User: The target is a probable response regulator from Gammaproteobacteria: MMSEHQELNILLVEDDDIDAKAVIRGFKKLKLVNPIVRASNGQEALDILLGNNSKVSITKPYIILLDINMPVMGGIEFLTLVREDPALKGAIIFVLTTSDVDADRVSAYQNNIAGYILKSNVGDGFKEVVSLVEKFSRLVILPK

The starting nanobody, numbered sequentially along its chain, is: EVQLVESGGGLVQAGGSLRLSCVASGIGANLNSMAWYRQPPGNERDWVATIFNDNTYYADSVKGRFTVSRDNAKNTLYLQMNSLEPEDTATYYCWDYRRRIWGQGTLVTVSS

Reply: All structures and binding effects here are computed predictions, not measurements.

User: Does the binder gain or lose affinity on changing asparagine 55 to threonine, tyrosine 97 to aspartate and arginine 100 to tyrosine?

Reply: It loses predicted affinity. In the parent sequence, Tyr97 hydrogen-bonds to target Gln43 and rests against target Leu50, while Arg100 forms a salt bridge with target Asp85. Disrupting these may hurt, but the candidate has no reliable pose to inspect.

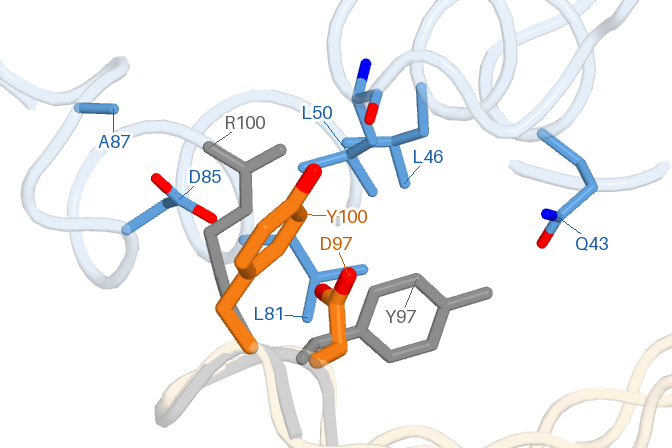
Tyrosine 97 to aspartate and arginine 100 to tyrosine on the parent pose, old side chains gray and new orange, with target Gln43, Leu50 and Asp85 blue. Each close-up shows one of several predicted models, with close polar atoms joined by dashes; the text follows the consensus of the predictions, so the two can differ.

User: Does changing serine 33 to leucine, tyrosine 57 to tryptophan and tyrosine 97 to valine reduce binding?

Reply: Yes, predicted binding falls. Leucine cannot reproduce Ser33's hydrogen bond to target Glu84, nor valine Tyr97's to target Gln43. With the binder's placement uncertain, these remain possible causes only.

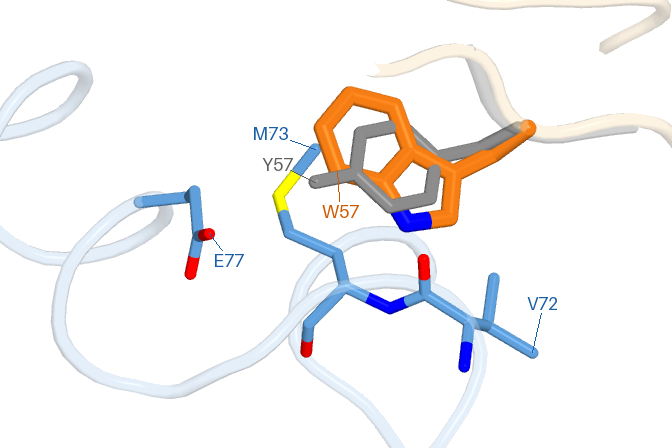
Tyrosine 57 to tryptophan on the parent pose, beside target Val72, Met73 and Glu77.

User: Could serine 33 to glycine, phenylalanine 52 to tyrosine and tyrosine 97 to glutamine cost the binder some grip?

Reply: Yes, the modelled grip loosens. Binder Phe52 lies against target Glu77, Thr80 and Leu81. Its ring gains a hydroxyl while Ser33's hydroxyl and Tyr97's ring disappear, and no dependable structure shows which matters.

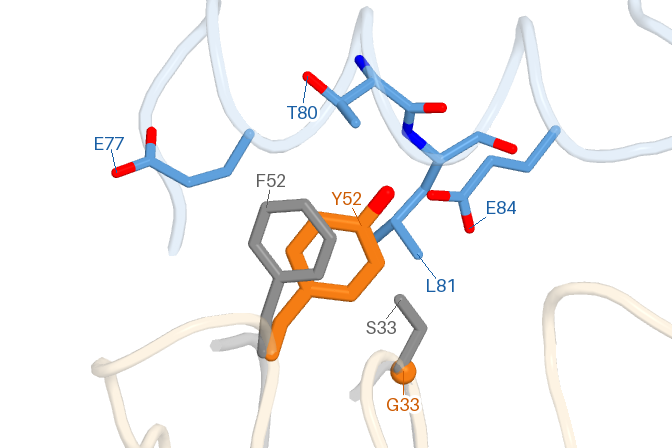
Phenylalanine 52 to tyrosine and serine 33 to glycine on the parent pose, near target Leu81 and Glu84.

User: Tell me whether serine 33 to glutamine, tyrosine 57 to methionine and tyrosine 97 to valine raise or lower affinity.

Reply: They lower predicted affinity. The parent's Tyr57 covers target Val72 and Met73, and its Tyr97 covers target Leu50. Both replacements lack a broad aromatic face, perhaps weakening that packing, though their contacts are unresolved.

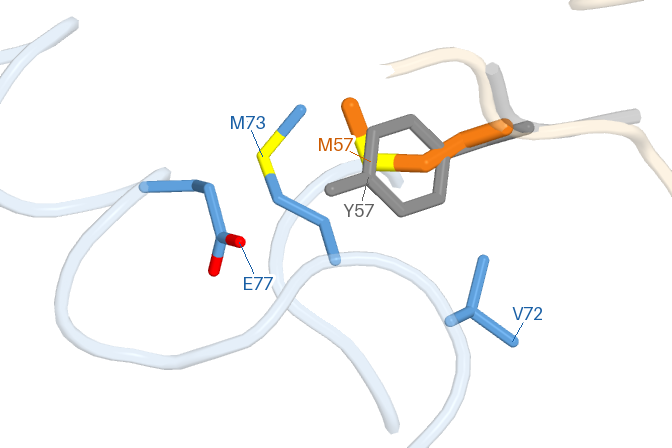
Tyrosine 57 to methionine, with target Val72, Met73 and Glu77.

User: Does changing phenylalanine 52 to lysine, tyrosine 57 to serine and arginine 98 to asparagine reduce binding?

Reply: Yes, it reduces computed binding. Polar side chains replace two rings that meet hydrophobic target residues, and Arg98, which touches target Glu84, is shortened. Lost packing is plausible, but no trustworthy pose confirms it.

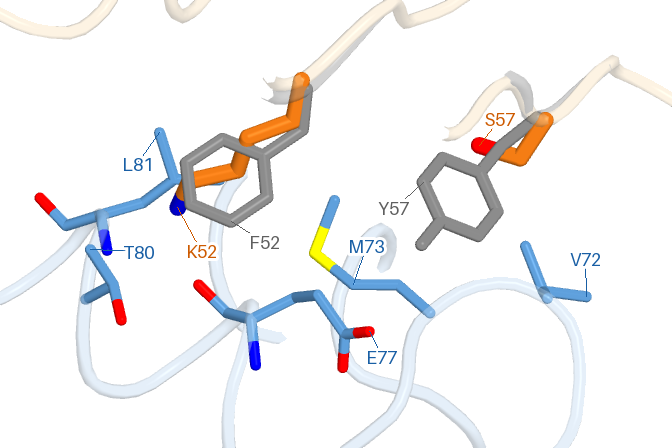
Phenylalanine 52 to lysine and tyrosine 57 to serine on the parent pose, near target Met73 and Leu81.

User: Could serine 33 to aspartate, threonine 50 to valine and tyrosine 57 to leucine loosen the grip?

Reply: Yes, a looser grip is predicted. Valine lacks the hydroxyl with which Thr50 bonds to target Gln43, and aspartate might repel target Glu84. Both ideas rest on the parent's geometry, since the candidate's is uncertain.

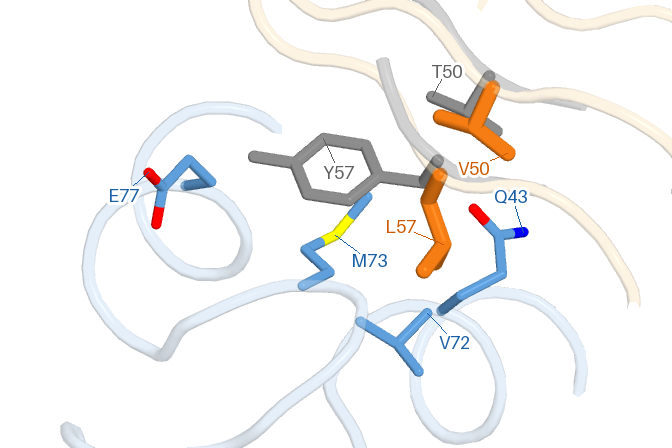
Tyrosine 57 to leucine and threonine 50 to valine on the parent pose, near target Gln43 and Met73.

User: Is affinity gained or lost with serine 33 to threonine, tyrosine 57 to phenylalanine and arginine 100 to histidine?

Reply: A large gain is predicted, and this becomes the parent sequence. His100 trades the salt bridge to target Asp85 for a hydrogen bond and also packs against target Leu50, so its compact polar ring may suit this mixed surface. Phe57 meets target Met73 and Glu77 instead of Val72 and Met73. Thr33 gives up the hydrogen bond to target Glu84, only grazing it and Leu81. No single change can be credited.

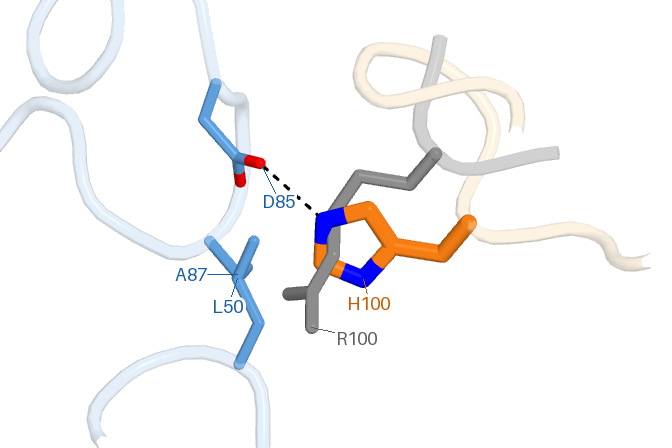
Arginine 100 to histidine, with target Leu50, Asp85 and Ala87.

User: Does changing asparagine 53 to aspartate, phenylalanine 57 to tyrosine and histidine 100 to arginine reduce binding?

Reply: Yes, predicted binding drops sharply. Two recent changes are undone, and a negative charge appears where Asn53 brushes target Glu84. No settled pose emerges; keeping Thr33 is not enough here.

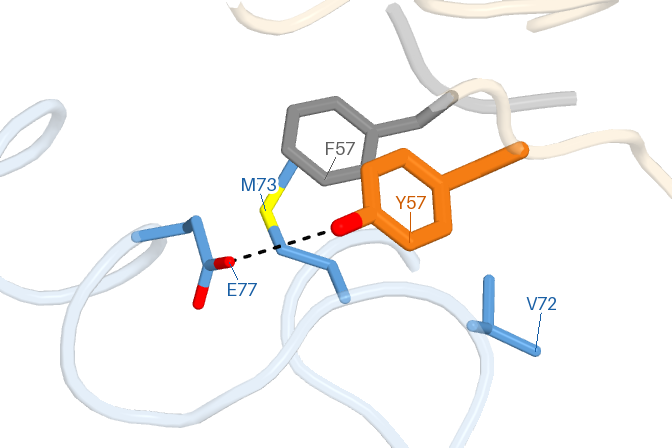
Phenylalanine 57 to tyrosine, with target Val72, Met73 and Glu77.

User: Could threonine 50 to valine, phenylalanine 57 to glutamine and tyrosine 58 to phenylalanine cost some grip?

Reply: Yes, the computed grip loosens greatly. Binder Tyr58 only skims target Val72, so the likelier causes are losing Thr50's bond to target Gln43 and Phe57's ring against target Met73. The new arrangement is unclear.

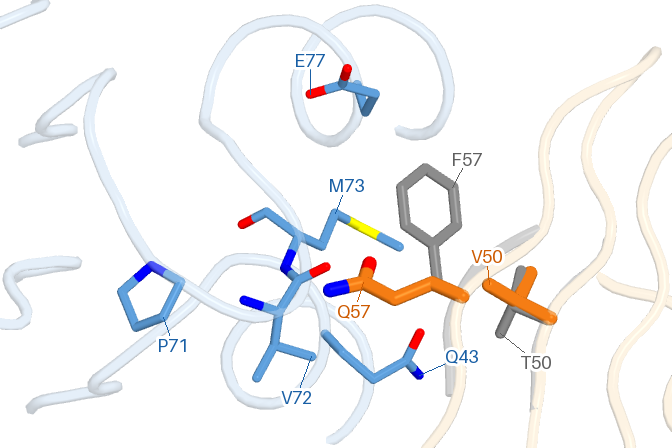
Phenylalanine 57 to glutamine and threonine 50 to valine on the parent pose, near target Gln43 and Met73.

User: Tell me whether the arginine 98 to histidine candidate gains or loses affinity.

Reply: It gains predicted affinity and becomes the parent sequence. Arg98 by now forms a salt bridge with target Glu84, whereas His98 simply rests against that residue. The gain belongs to this one change, but the contacts do not explain it.

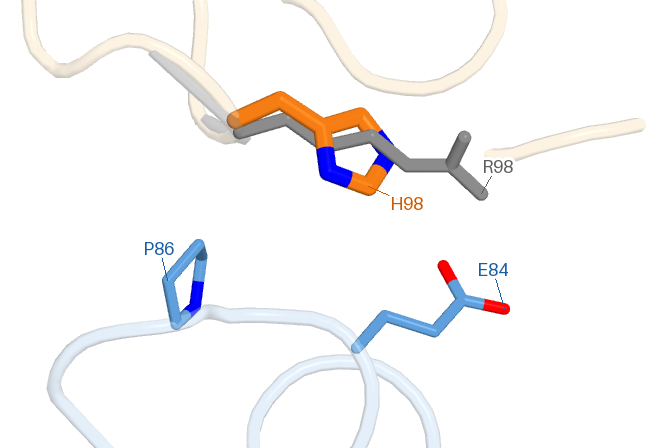
Arginine 98 to histidine, with target Glu84 and Pro86.

User: Does changing asparagine 55 to glycine, phenylalanine 57 to tryptophan and tyrosine 97 to histidine reduce binding?

Reply: Yes, modelled binding is far weaker. Histidine may be too short to span target Gln43 and Leu50 as Tyr97 does, and tryptophan may fit poorly against target Met73. Without a reliable pose, both are conjecture.

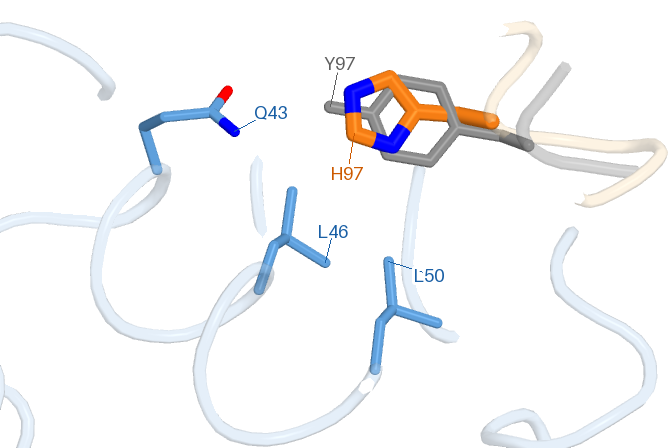
Tyrosine 97 to histidine, with target Gln43, Leu46 and Leu50.

User: Could phenylalanine 52 to leucine, tyrosine 58 to isoleucine and tyrosine 97 to arginine weaken the grip?

Reply: Yes, the predicted grip weakens severely. Arginine would bring charge where Tyr97 meets the target's hydrophobic Leu50, and leucine removes the ring lying on target Thr80, Leu81 and Glu84. The candidate's own contacts are undetermined.

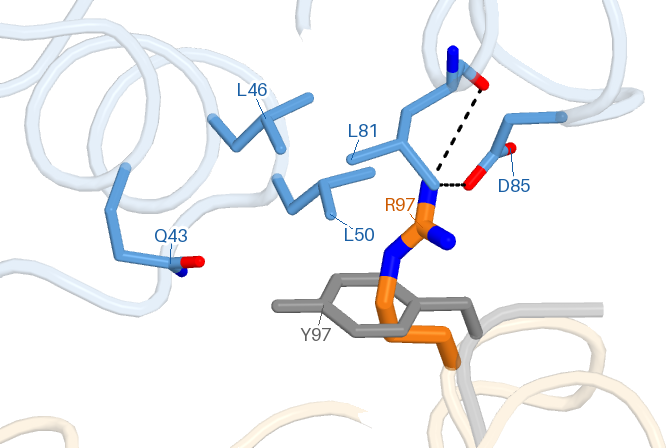
Tyrosine 97 to arginine, with target Gln43, Leu50 and Asp85.

User: Does affinity rise or fall with threonine 33 to asparagine, phenylalanine 57 to tyrosine and tyrosine 58 to leucine?

Reply: Predicted affinity falls steeply, and the binder docks differently. Its residue 33 leaves target Leu81 and just reaches Pro35. Tyr57 lies along target Lys55, Val56 and Ser57, hydrogen-bonding to that serine's backbone, while binder Leu58 makes no lasting contact. These contacts apparently cannot replace the original ones.

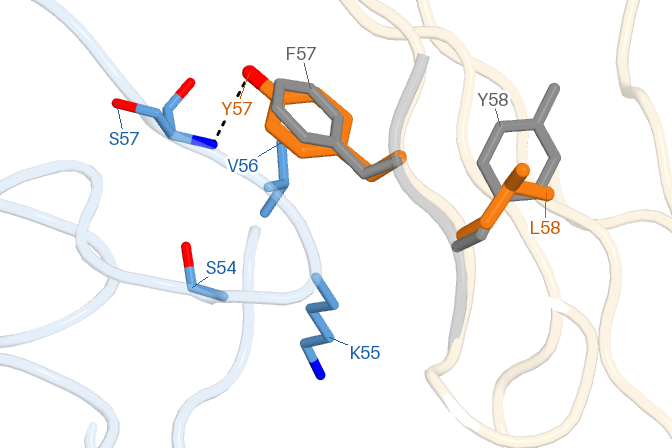
Phenylalanine 57 to tyrosine and tyrosine 58 to leucine, with the parent overlaid on the new pose, near target Lys55, Val56 and Ser57.

User: Does tyrosine 97 to isoleucine reduce binding?

Reply: Yes, it greatly reduces predicted binding. Ile97 touches target Leu46 but loses the hydrogen bond to Gln43 and the packing against Leu50. Elsewhere, binder His98 gains contact with target Leu81, while binder Tyr37 loses its bond and packing with target Asn52. This isolated change suggests that hydrophobic bulk cannot stand in for tyrosine's ring and hydroxyl.

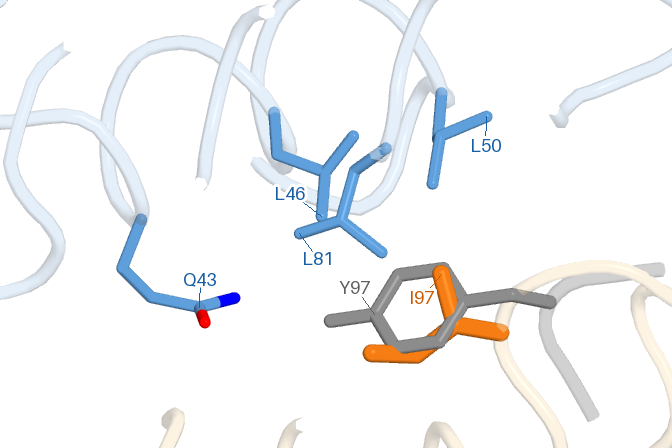
Tyrosine 97 to isoleucine, with target Gln43, Leu46 and Leu50.

User: Could phenylalanine 52 to threonine, tyrosine 58 to phenylalanine and histidine 98 to lysine cost some grip?

Reply: No, the predicted grip tightens, and all three changes are kept. Thr52 retains only the contact with target Leu81, Phe58 still skims target Val72, and Lys98 leaves target Glu84 to graze Pro86. Binder Asn55 gains a hydrogen bond to target Glu77, while binder Tyr37 loses one to target Asn52. A smaller residue 52 may let its loop settle closer, but the effects cannot be separated.

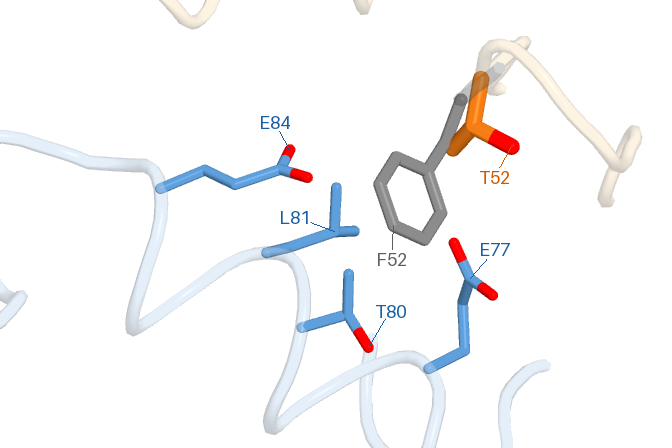
Phenylalanine 52 to threonine, with target Glu77, Thr80, Leu81 and Glu84.

User: Which candidate is best overall?

Reply: This last one, carrying Thr33, Thr52, Phe57, Phe58, Lys98 and His100. It is predicted to bind far better than the start, with moderate confidence in its interface: EVQLVESGGGLVQAGGSLRLSCVASGIGANLNTMAWYRQPPGNERDWVATITNDNTFFADSVKGRFTVSRDNAKNTLYLQMNSLEPEDTATYYCWDYKRHIWGQGTLVTVSS

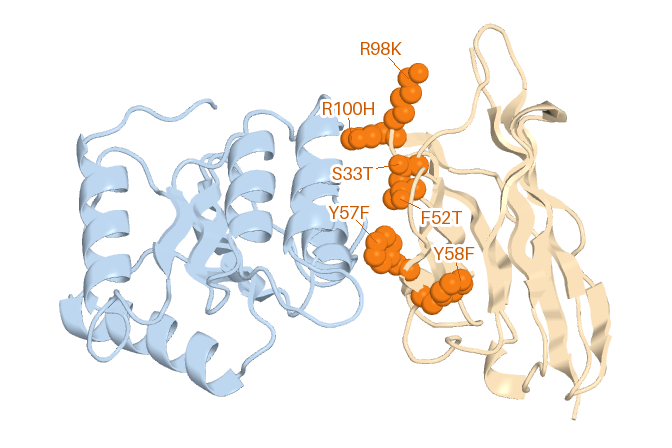
The final complex, target pale blue and binder pale orange, with side chains that differ from the start as orange spheres.

User: What does this target want from a binder?

Reply: The predictions most clearly favor tyrosine at binder position 97, bonding to target Gln43 and covering Leu50. Binder Thr50 and Trp47 also hydrogen-bond to that glutamine. Binder Tyr37 and Glu44 bond to target Asp47 and Ser54 respectively, and binder Trp95 and Trp102 lie against target Asn52, though none of these four is varied.

On evidence from grouped changes, the predictions also favor phenylalanine at 57 against target Met73, histidine at 100 between target Leu50 and Asp85, and small threonines at 33 and 52 against target Leu81, with binder Asn55 bonding to target Glu77. Position 98 needs no salt bridge.

They disfavor replacing Tyr97 and, more tentatively, removing Thr50's hydroxyl, putting polar or bulkier side chains at 57, or adding aspartate near target Glu84.